A protein surface that combines strands with a short helix poses two chemical problems for a binder. Its exposed backbone groups need hydrogen-bond partners to replace water, while its nonpolar side chains need a close-fitting cover. The target here, a DNA breaking-rejoining protein or possibly one domain of it, presented such a surface to a nanobody of 113 residues.

Target sequence: MRKITKTLLLSTLISATSFTIYAKNTEQKVNFLQSSPHTTLTGKFQGYDDVRYRVYAKKGQILKFDINSLGNLAYINIFAPGKKPGKDNALLIGSTIGFKGELTLPVDGDYIIQVYQMRNSARKNKTVKYTLDLELLSKVKQ

Starting nanobody: DVQLVESGGGLVQPGGSLRLSCAASESIPSNRAMAWYRQGPGEQRELVAVIQNEYVRKYADSVKGRFTISRDNAKNMVYLLMSNLRPEDTAVYYCNRYKGGPWGQGTQVTVSS

Backbone model:
Amino acid sequence: MRKITKTLLLSTLISATSFTIYAKNTEQKVNFLQSSPHTTLTGKFQGYDDVRYRVYAKKGQILKFDINSLGNLAYINIFAPGKKPGKDNALLIGSTIGFKGELTLPVDGDYIIQVYQMRNSARKNKTVKYTLDLELLSKVKQ
Amino acid sequence: DVQLVESGGGLVQPGGSLRLSCAASESIPSNRAMAWYRQGPGEQRELVAVIQNEYVRKYADSVKGRFTISRDNAKNMVYLLMSNLRPEDTAVYYCNRYKGGPWGQGTQVTVSS
Repeated sequence: MRKITKTLLLSTLISATSFTIYAKNTEQKVNFLQSSPHTTLTGKFQGYDDVRYRVYAKKGQILKFDINSLGNLAYINIFAPGKKPGKDNALLIGSTIGFKGELTLPVDGDYIIQVYQMRNSARKNKTVKYTLDLELLSKVKQ
Repeated sequence: DVQLVESGGGLVQPGGSLRLSCAASESIPSNRAMAWYRQGPGEQRELVAVIQNEYVRKYADSVKGRFTISRDNAKNMVYLLMSNLRPEDTAVYYCNRYKGGPWGQGTQVTVSS
């Protein structure tokens, strides 16, 4: 009965050090065909890993996304040109907006789309397989 | 807490347009997602549109292509431009922080021939 206090001390130490810095990230360039403004990307990752896509786009274009995964585990963030996941704030925050939405692009350049899972599933080392549909539209004819 | 006052509702014919306004009593952080909701007679309140910032939006399928959410952070305003209105759009419309509360009075939109 008097050994319960040792268990509490161990749980406190473990919870304070559970975060890892060894997450694996991959990056791919996305190309849209001139005749097809739509592309479907598939991939998988595990735990705190993420998958990154680089999309070149121009100011005023609209980027639409729709991400699907078993159990709704995959989310996206989108970063403006020159901004990086883990260092900067995202322009689009997928945990807030949800699994589909759209972004009016504020500047020309390479956008980073980060596919990840939330901390609760990441700490359980879940493997996530996803389908990401992207559509890049021009709304301004100028 | 920030108070939000909706306005701009009214009676309109099918196919018509209205612009709803939401005035905040103080500054809304630029990355604080704001939303419009609506509640029809005898129905539950439903999400209509979300704006996360001036670039990022989401719409309910029933209003996609007809409604546009926007915000003006300098004026502490959120807007909903409604076009091609249908009788099914008849509801009290509420502005709030996305997934937030409490609710204001709302503004009535009635679409009737």

All structures and outcomes were computed, so statements about binding are predictions with no measured affinities behind them. Residues are numbered sequentially along each chain, without an antibody numbering scheme.

On the target, L91 to I93 and K100 to T104 lay in strands, T96 and I97 in a helix, and G98 and P106 in loops. The starting nanobody met this site mainly through CDR2. Each variant carried one mutation in the nanobody and was compared with the baseline, the best design up to that point.

Changing Y to I at position 55 gave a large predicted loss. This CDR2 tyrosine had rested against the target's L91 and P106 while its backbone hydrogen-bonded to that of T104. With isoleucine, no reliable binding geometry emerged. A side chain that branches next to the backbone may have fitted poorly there.

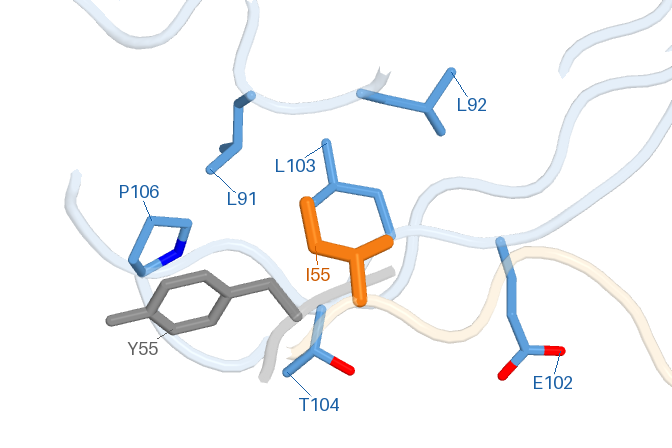
Y to I at position 55, overlaid on the baseline pose near target L91, T104 and P106, with the old side chain gray, the new one orange and target residues blue. In every panel, a dashed line is a polar contact in that particular model; some don't hold up in repeat predictions, and the text doesn't count them.

With K to Y at position 58, also in CDR2, the variant came out far behind in the prediction. Lysine had both lain against the target's I97 and donated a hydrogen bond to its backbone. The tyrosine variant could not be placed with confidence, perhaps because a rigid ring could not follow the path of a flexible, positively charged chain.

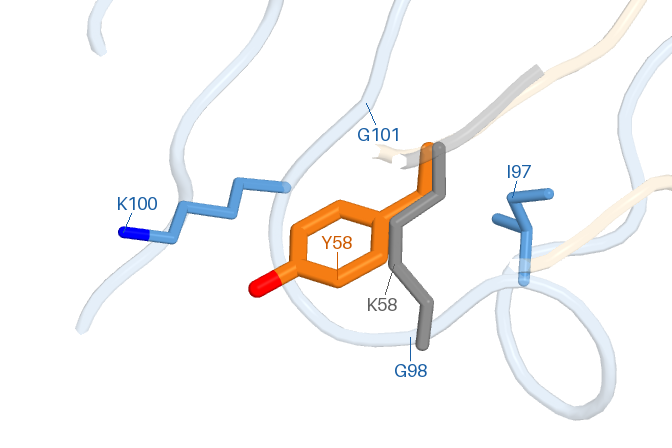
K to Y at position 58, beside target I97, G98 and K100.

The mutation V to L at position 56 was predicted to weaken binding greatly. Valine had nestled against the target's L92 and I97, and leucine left the complex without a well-defined arrangement. Both are hydrophobic, so the likely difficulty was size or shape.

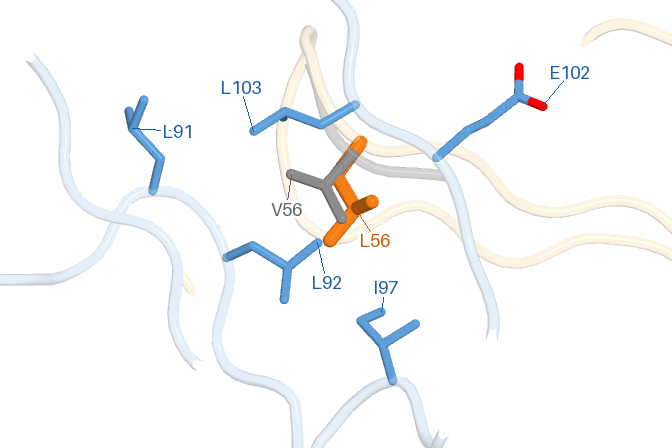
V to L at position 56, among target L92, I97 and L103.

Replacing R with K at position 57 left the prediction about level. Arginine's backbone had bonded to that of the target's E102, which lysine only grazed. The nanobody's Y55 and V56 picked up contacts with target T104 and L103, respectively. Meanwhile V50 left target I97, Q52 left target T96, and the salt bridge from framework D61 to target K100 disappeared. These shifts may have offset one another.

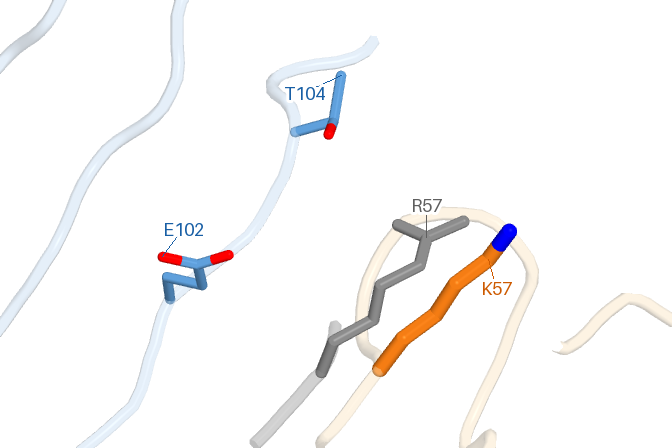
R to K at position 57, near target E102 and T104.

The variant with Y to S at position 55 performed much like the baseline in silico. Serine gave up the ring's contacts with target L91 and P106, but kept the backbone pairing with T104 and added a side-chain hydrogen bond to that residue's backbone. The ring was thus replaceable, suggesting that isoleucine had suffered from its own shape or its inability to offer a compensating bond.

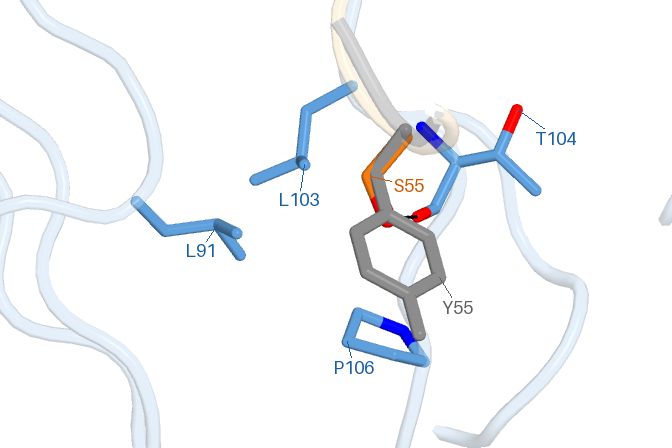
Y to S at position 55, with target L91, T104 and P106.

A large predicted loss followed from V to K at position 56. Valine's fit against target L92 and I97 again gave way to an uncertain placement. Lysine shared leucine's problem of extra length and also brought a charge to a nonpolar patch.

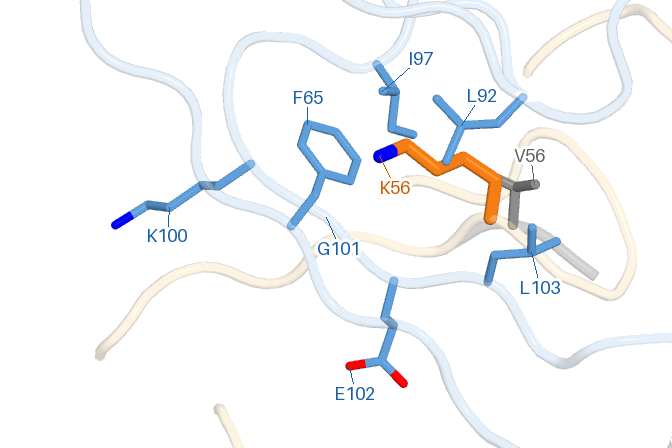
V to K at position 56, overlaid on the baseline pose near target L92, I97 and L103.

Changing Y to F at position 59 brought a predicted gain. Both rings at this CDR2 position leaned on the target's E102, so the hydroxyl was unnecessary for that contact. The nanobody's D61 lost its salt bridge to target K100, and no new interaction accounted for the improvement. F59 was carried into the baseline.

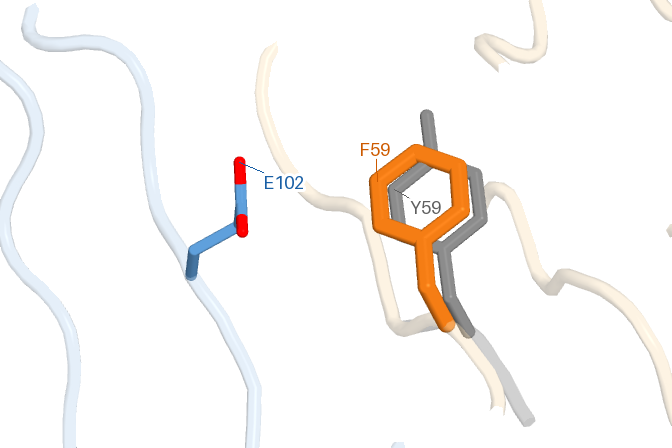
Y to F at position 59, next to target E102.

The variant with Q to L at position 52 underperformed badly in silico. Leucine preserved this CDR2 glutamine's contacts with target T96 and I97 but could not replace its hydrogen bond to the backbone of I93. The nanobody's N53 and Y55 also lost their hold on target L91, and V50 on target I97, although the salt bridge from D61 returned. The amide had probably helped to position the whole loop.

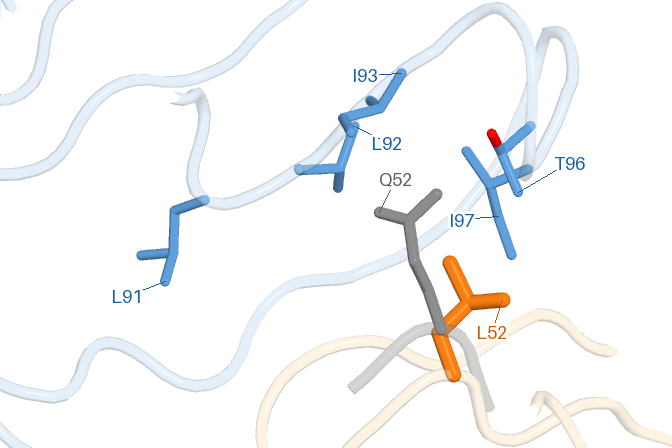
Q to L at position 52, beside target L91, I93, T96 and I97.

In CDR3, K to Q at position 99 made no appreciable difference to the prediction. Neither side chain touched the target consistently, so removing the charge had little to disturb.

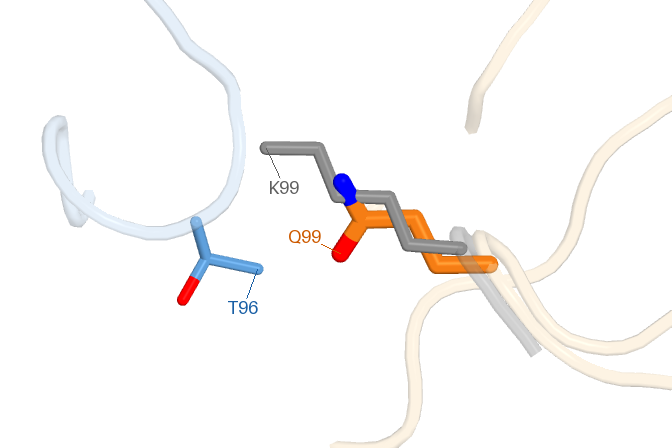
K to Q at position 99 of the nanobody, with target T96.

With K to R at position 58, the variant came out ahead in the prediction. Arginine retained lysine's contact with target I97 and the hydrogen bond to its backbone, while the nanobody's D61 regained its salt bridge to target K100. Unlike tyrosine, arginine kept a flexible chain and a positive charge, and its broad guanidinium group may have suited the backbone carbonyl better. R58 joined F59 in the baseline.

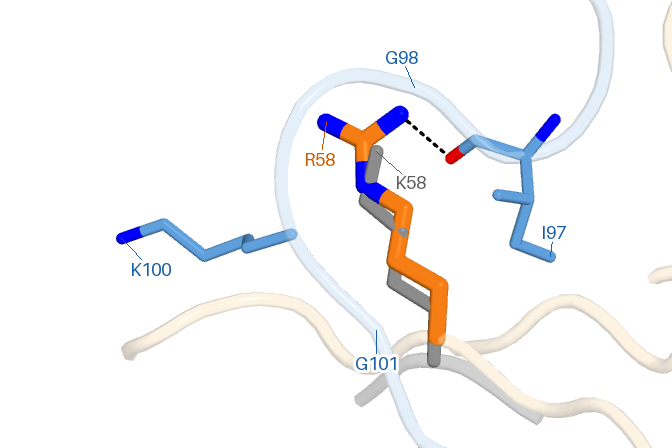
K to R at position 58, near target I97, G98 and K100.

Reverting F to Y at position 59 had a neutral predicted effect. Phenylalanine had made only marginal contact with target E102 in this baseline, whereas tyrosine settled against it. The earlier advantage of phenylalanine was therefore not evident alongside R58, but F59 stayed.

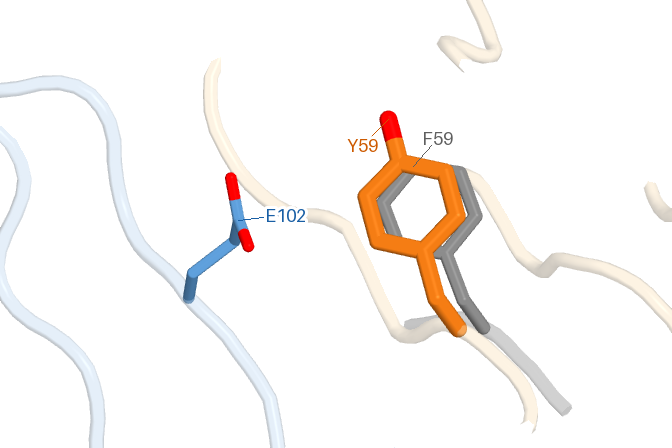
F to Y at position 59, beside target E102.

Substituting V with P at position 50, at the start of CDR2, was predicted to weaken binding. Proline still touched target I97, and the nanobody's R57 gained packing and a salt bridge with target E102, but Q52 slipped off target T96. Proline restricts the backbone and lacks an amide hydrogen, so it may have distorted the base of the loop.

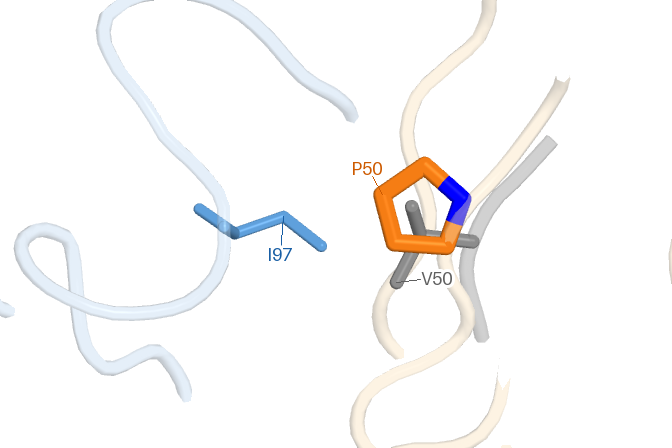
V to P at position 50, next to target I97.

The prediction hardly moved for R to S at position 32. This CDR1 position had no lasting contact with the target in either form, consistent with its tolerance of a much smaller, uncharged residue.

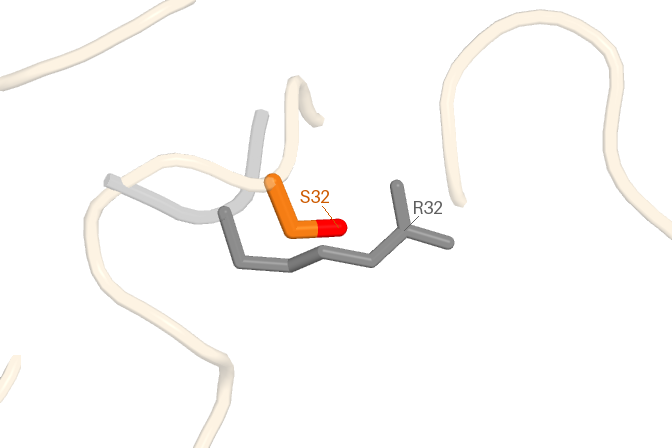
R to S at position 32, with no target residue close enough to be drawn.

Changing R to L at position 57 put the variant far behind in the prediction. Arginine had paired with target E102 through the backbone, yet leucine yielded no dependable model of the complex. Since lysine had been tolerated, length or positive charge near that glutamate probably mattered.

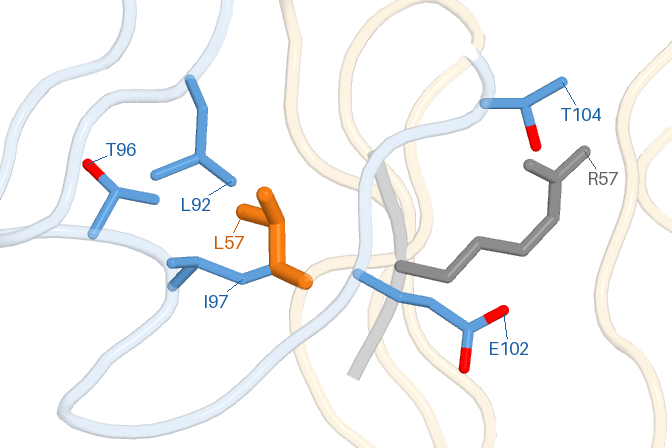
R to L at position 57, overlaid on the baseline pose near target E102 and T104.

Made in the baseline that now contained R58, Q to L at position 52 again produced a large predicted loss. Glutamine had bonded to the backbone of target I93 and lain against I93, T96 and I97. This time the leucine variant had no convincing placement at all, strengthening the case for a polar group here.

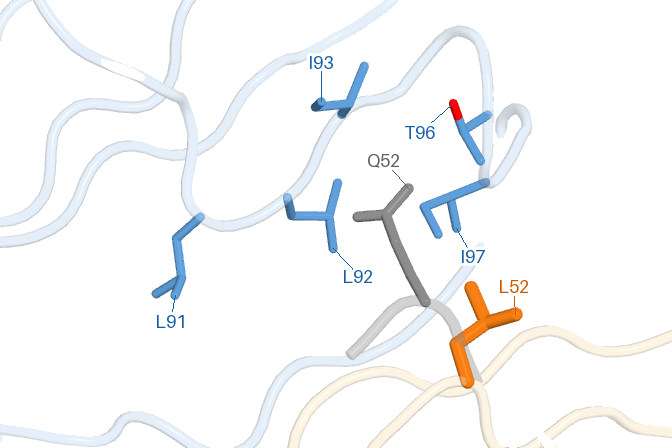
Q to L at position 52, among target I93, T96 and I97.

The variant with S to D at position 30 outperformed the baseline in silico. Neither residue at this CDR1 position contacted the target steadily, but the nanobody's Q52 gained a hydrogen bond to the backbone of target L91 and a contact with L92. The effect was presumably indirect, perhaps a small adjustment of neighboring loops. D30 was carried forward.

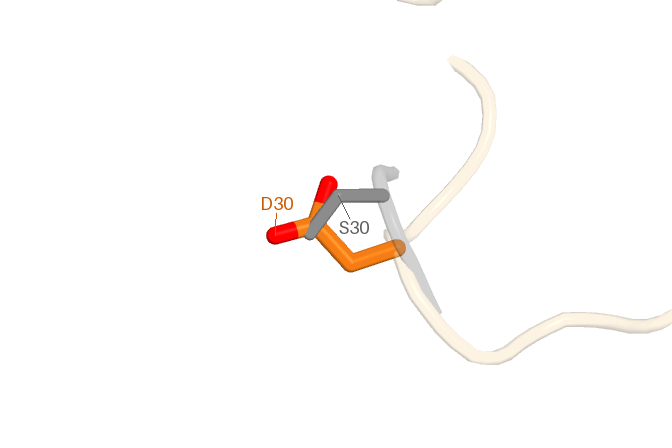
S to D at position 30, with no target residue near enough to be shown.

Exchanging R for N at position 57 was predicted to weaken binding sharply. Asparagine kept the same backbone hydrogen bond with target E102, so the contacts did not explain the loss. Like leucine, however, it is shorter than arginine or lysine and uncharged, which again suggested a preference for a long, basic side chain.

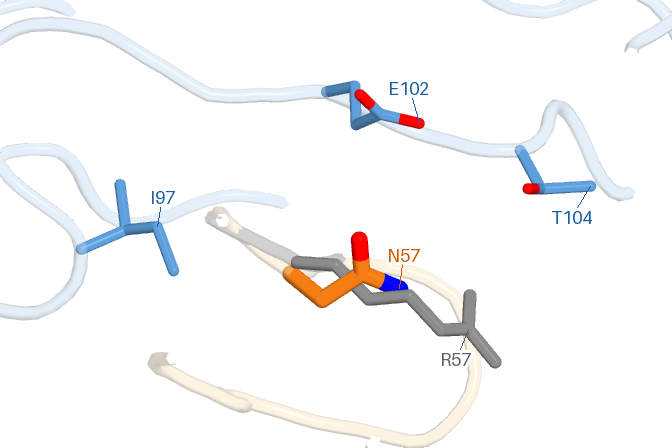
R to N at position 57, near target I97, E102 and T104.

The best design overall combined S to D at position 30, K to R at position 58 and Y to F at position 59. It came out far ahead of the starting nanobody in the prediction, with a confidently modelled interface. In that model, the nanobody's N31 touched target I93, and R58 lay against target K100 as well as I97. The salt bridge from D61 was absent.

Final nanobody: DVQLVESGGGLVQPGGSLRLSCAASESIPDNRAMAWYRQGPGEQRELVAVIQNEYVRRFADSVKGRFTISRDNAKNMVYLLMSNLRPEDTAVYYCNRYKGGPWGQGTQVTVSS

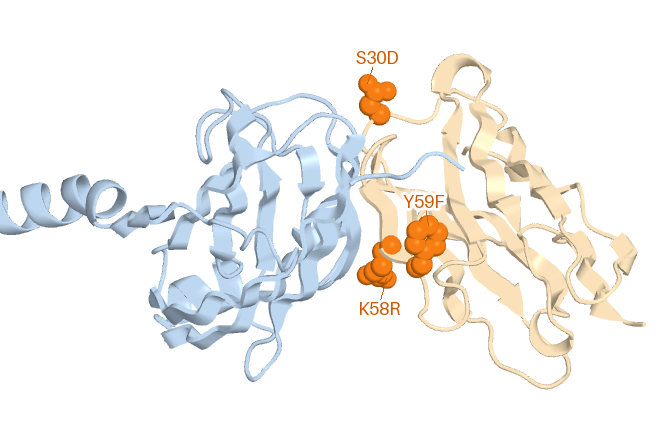
The whole final complex, with the target pale blue, the nanobody pale orange and the side chains that differ from the start as orange spheres.

For this target, the predictions favored a CDR2 that satisfied exposed backbone groups while fitting closely around L92 and I97. The nanobody's Q52 and N53 supplied amides for the target's backbone at L91 and I93, and positions 55 and 57 paired through their own backbones with target T104 and E102. Valine suited positions 50 and 56, against the nonpolar patch. Position 55 accepted tyrosine or serine, position 57 favored a long, basic residue, and position 58 did best with arginine reaching the backbone of target I97. Either aromatic ring served at position 59 once R58 was present, and aspartate at position 30 appeared to help indirectly. The predictions argued against proline at position 50, losing the amide at 52, isoleucine at 55, longer side chains at 56, shorter uncharged ones at 57 and tyrosine at 58.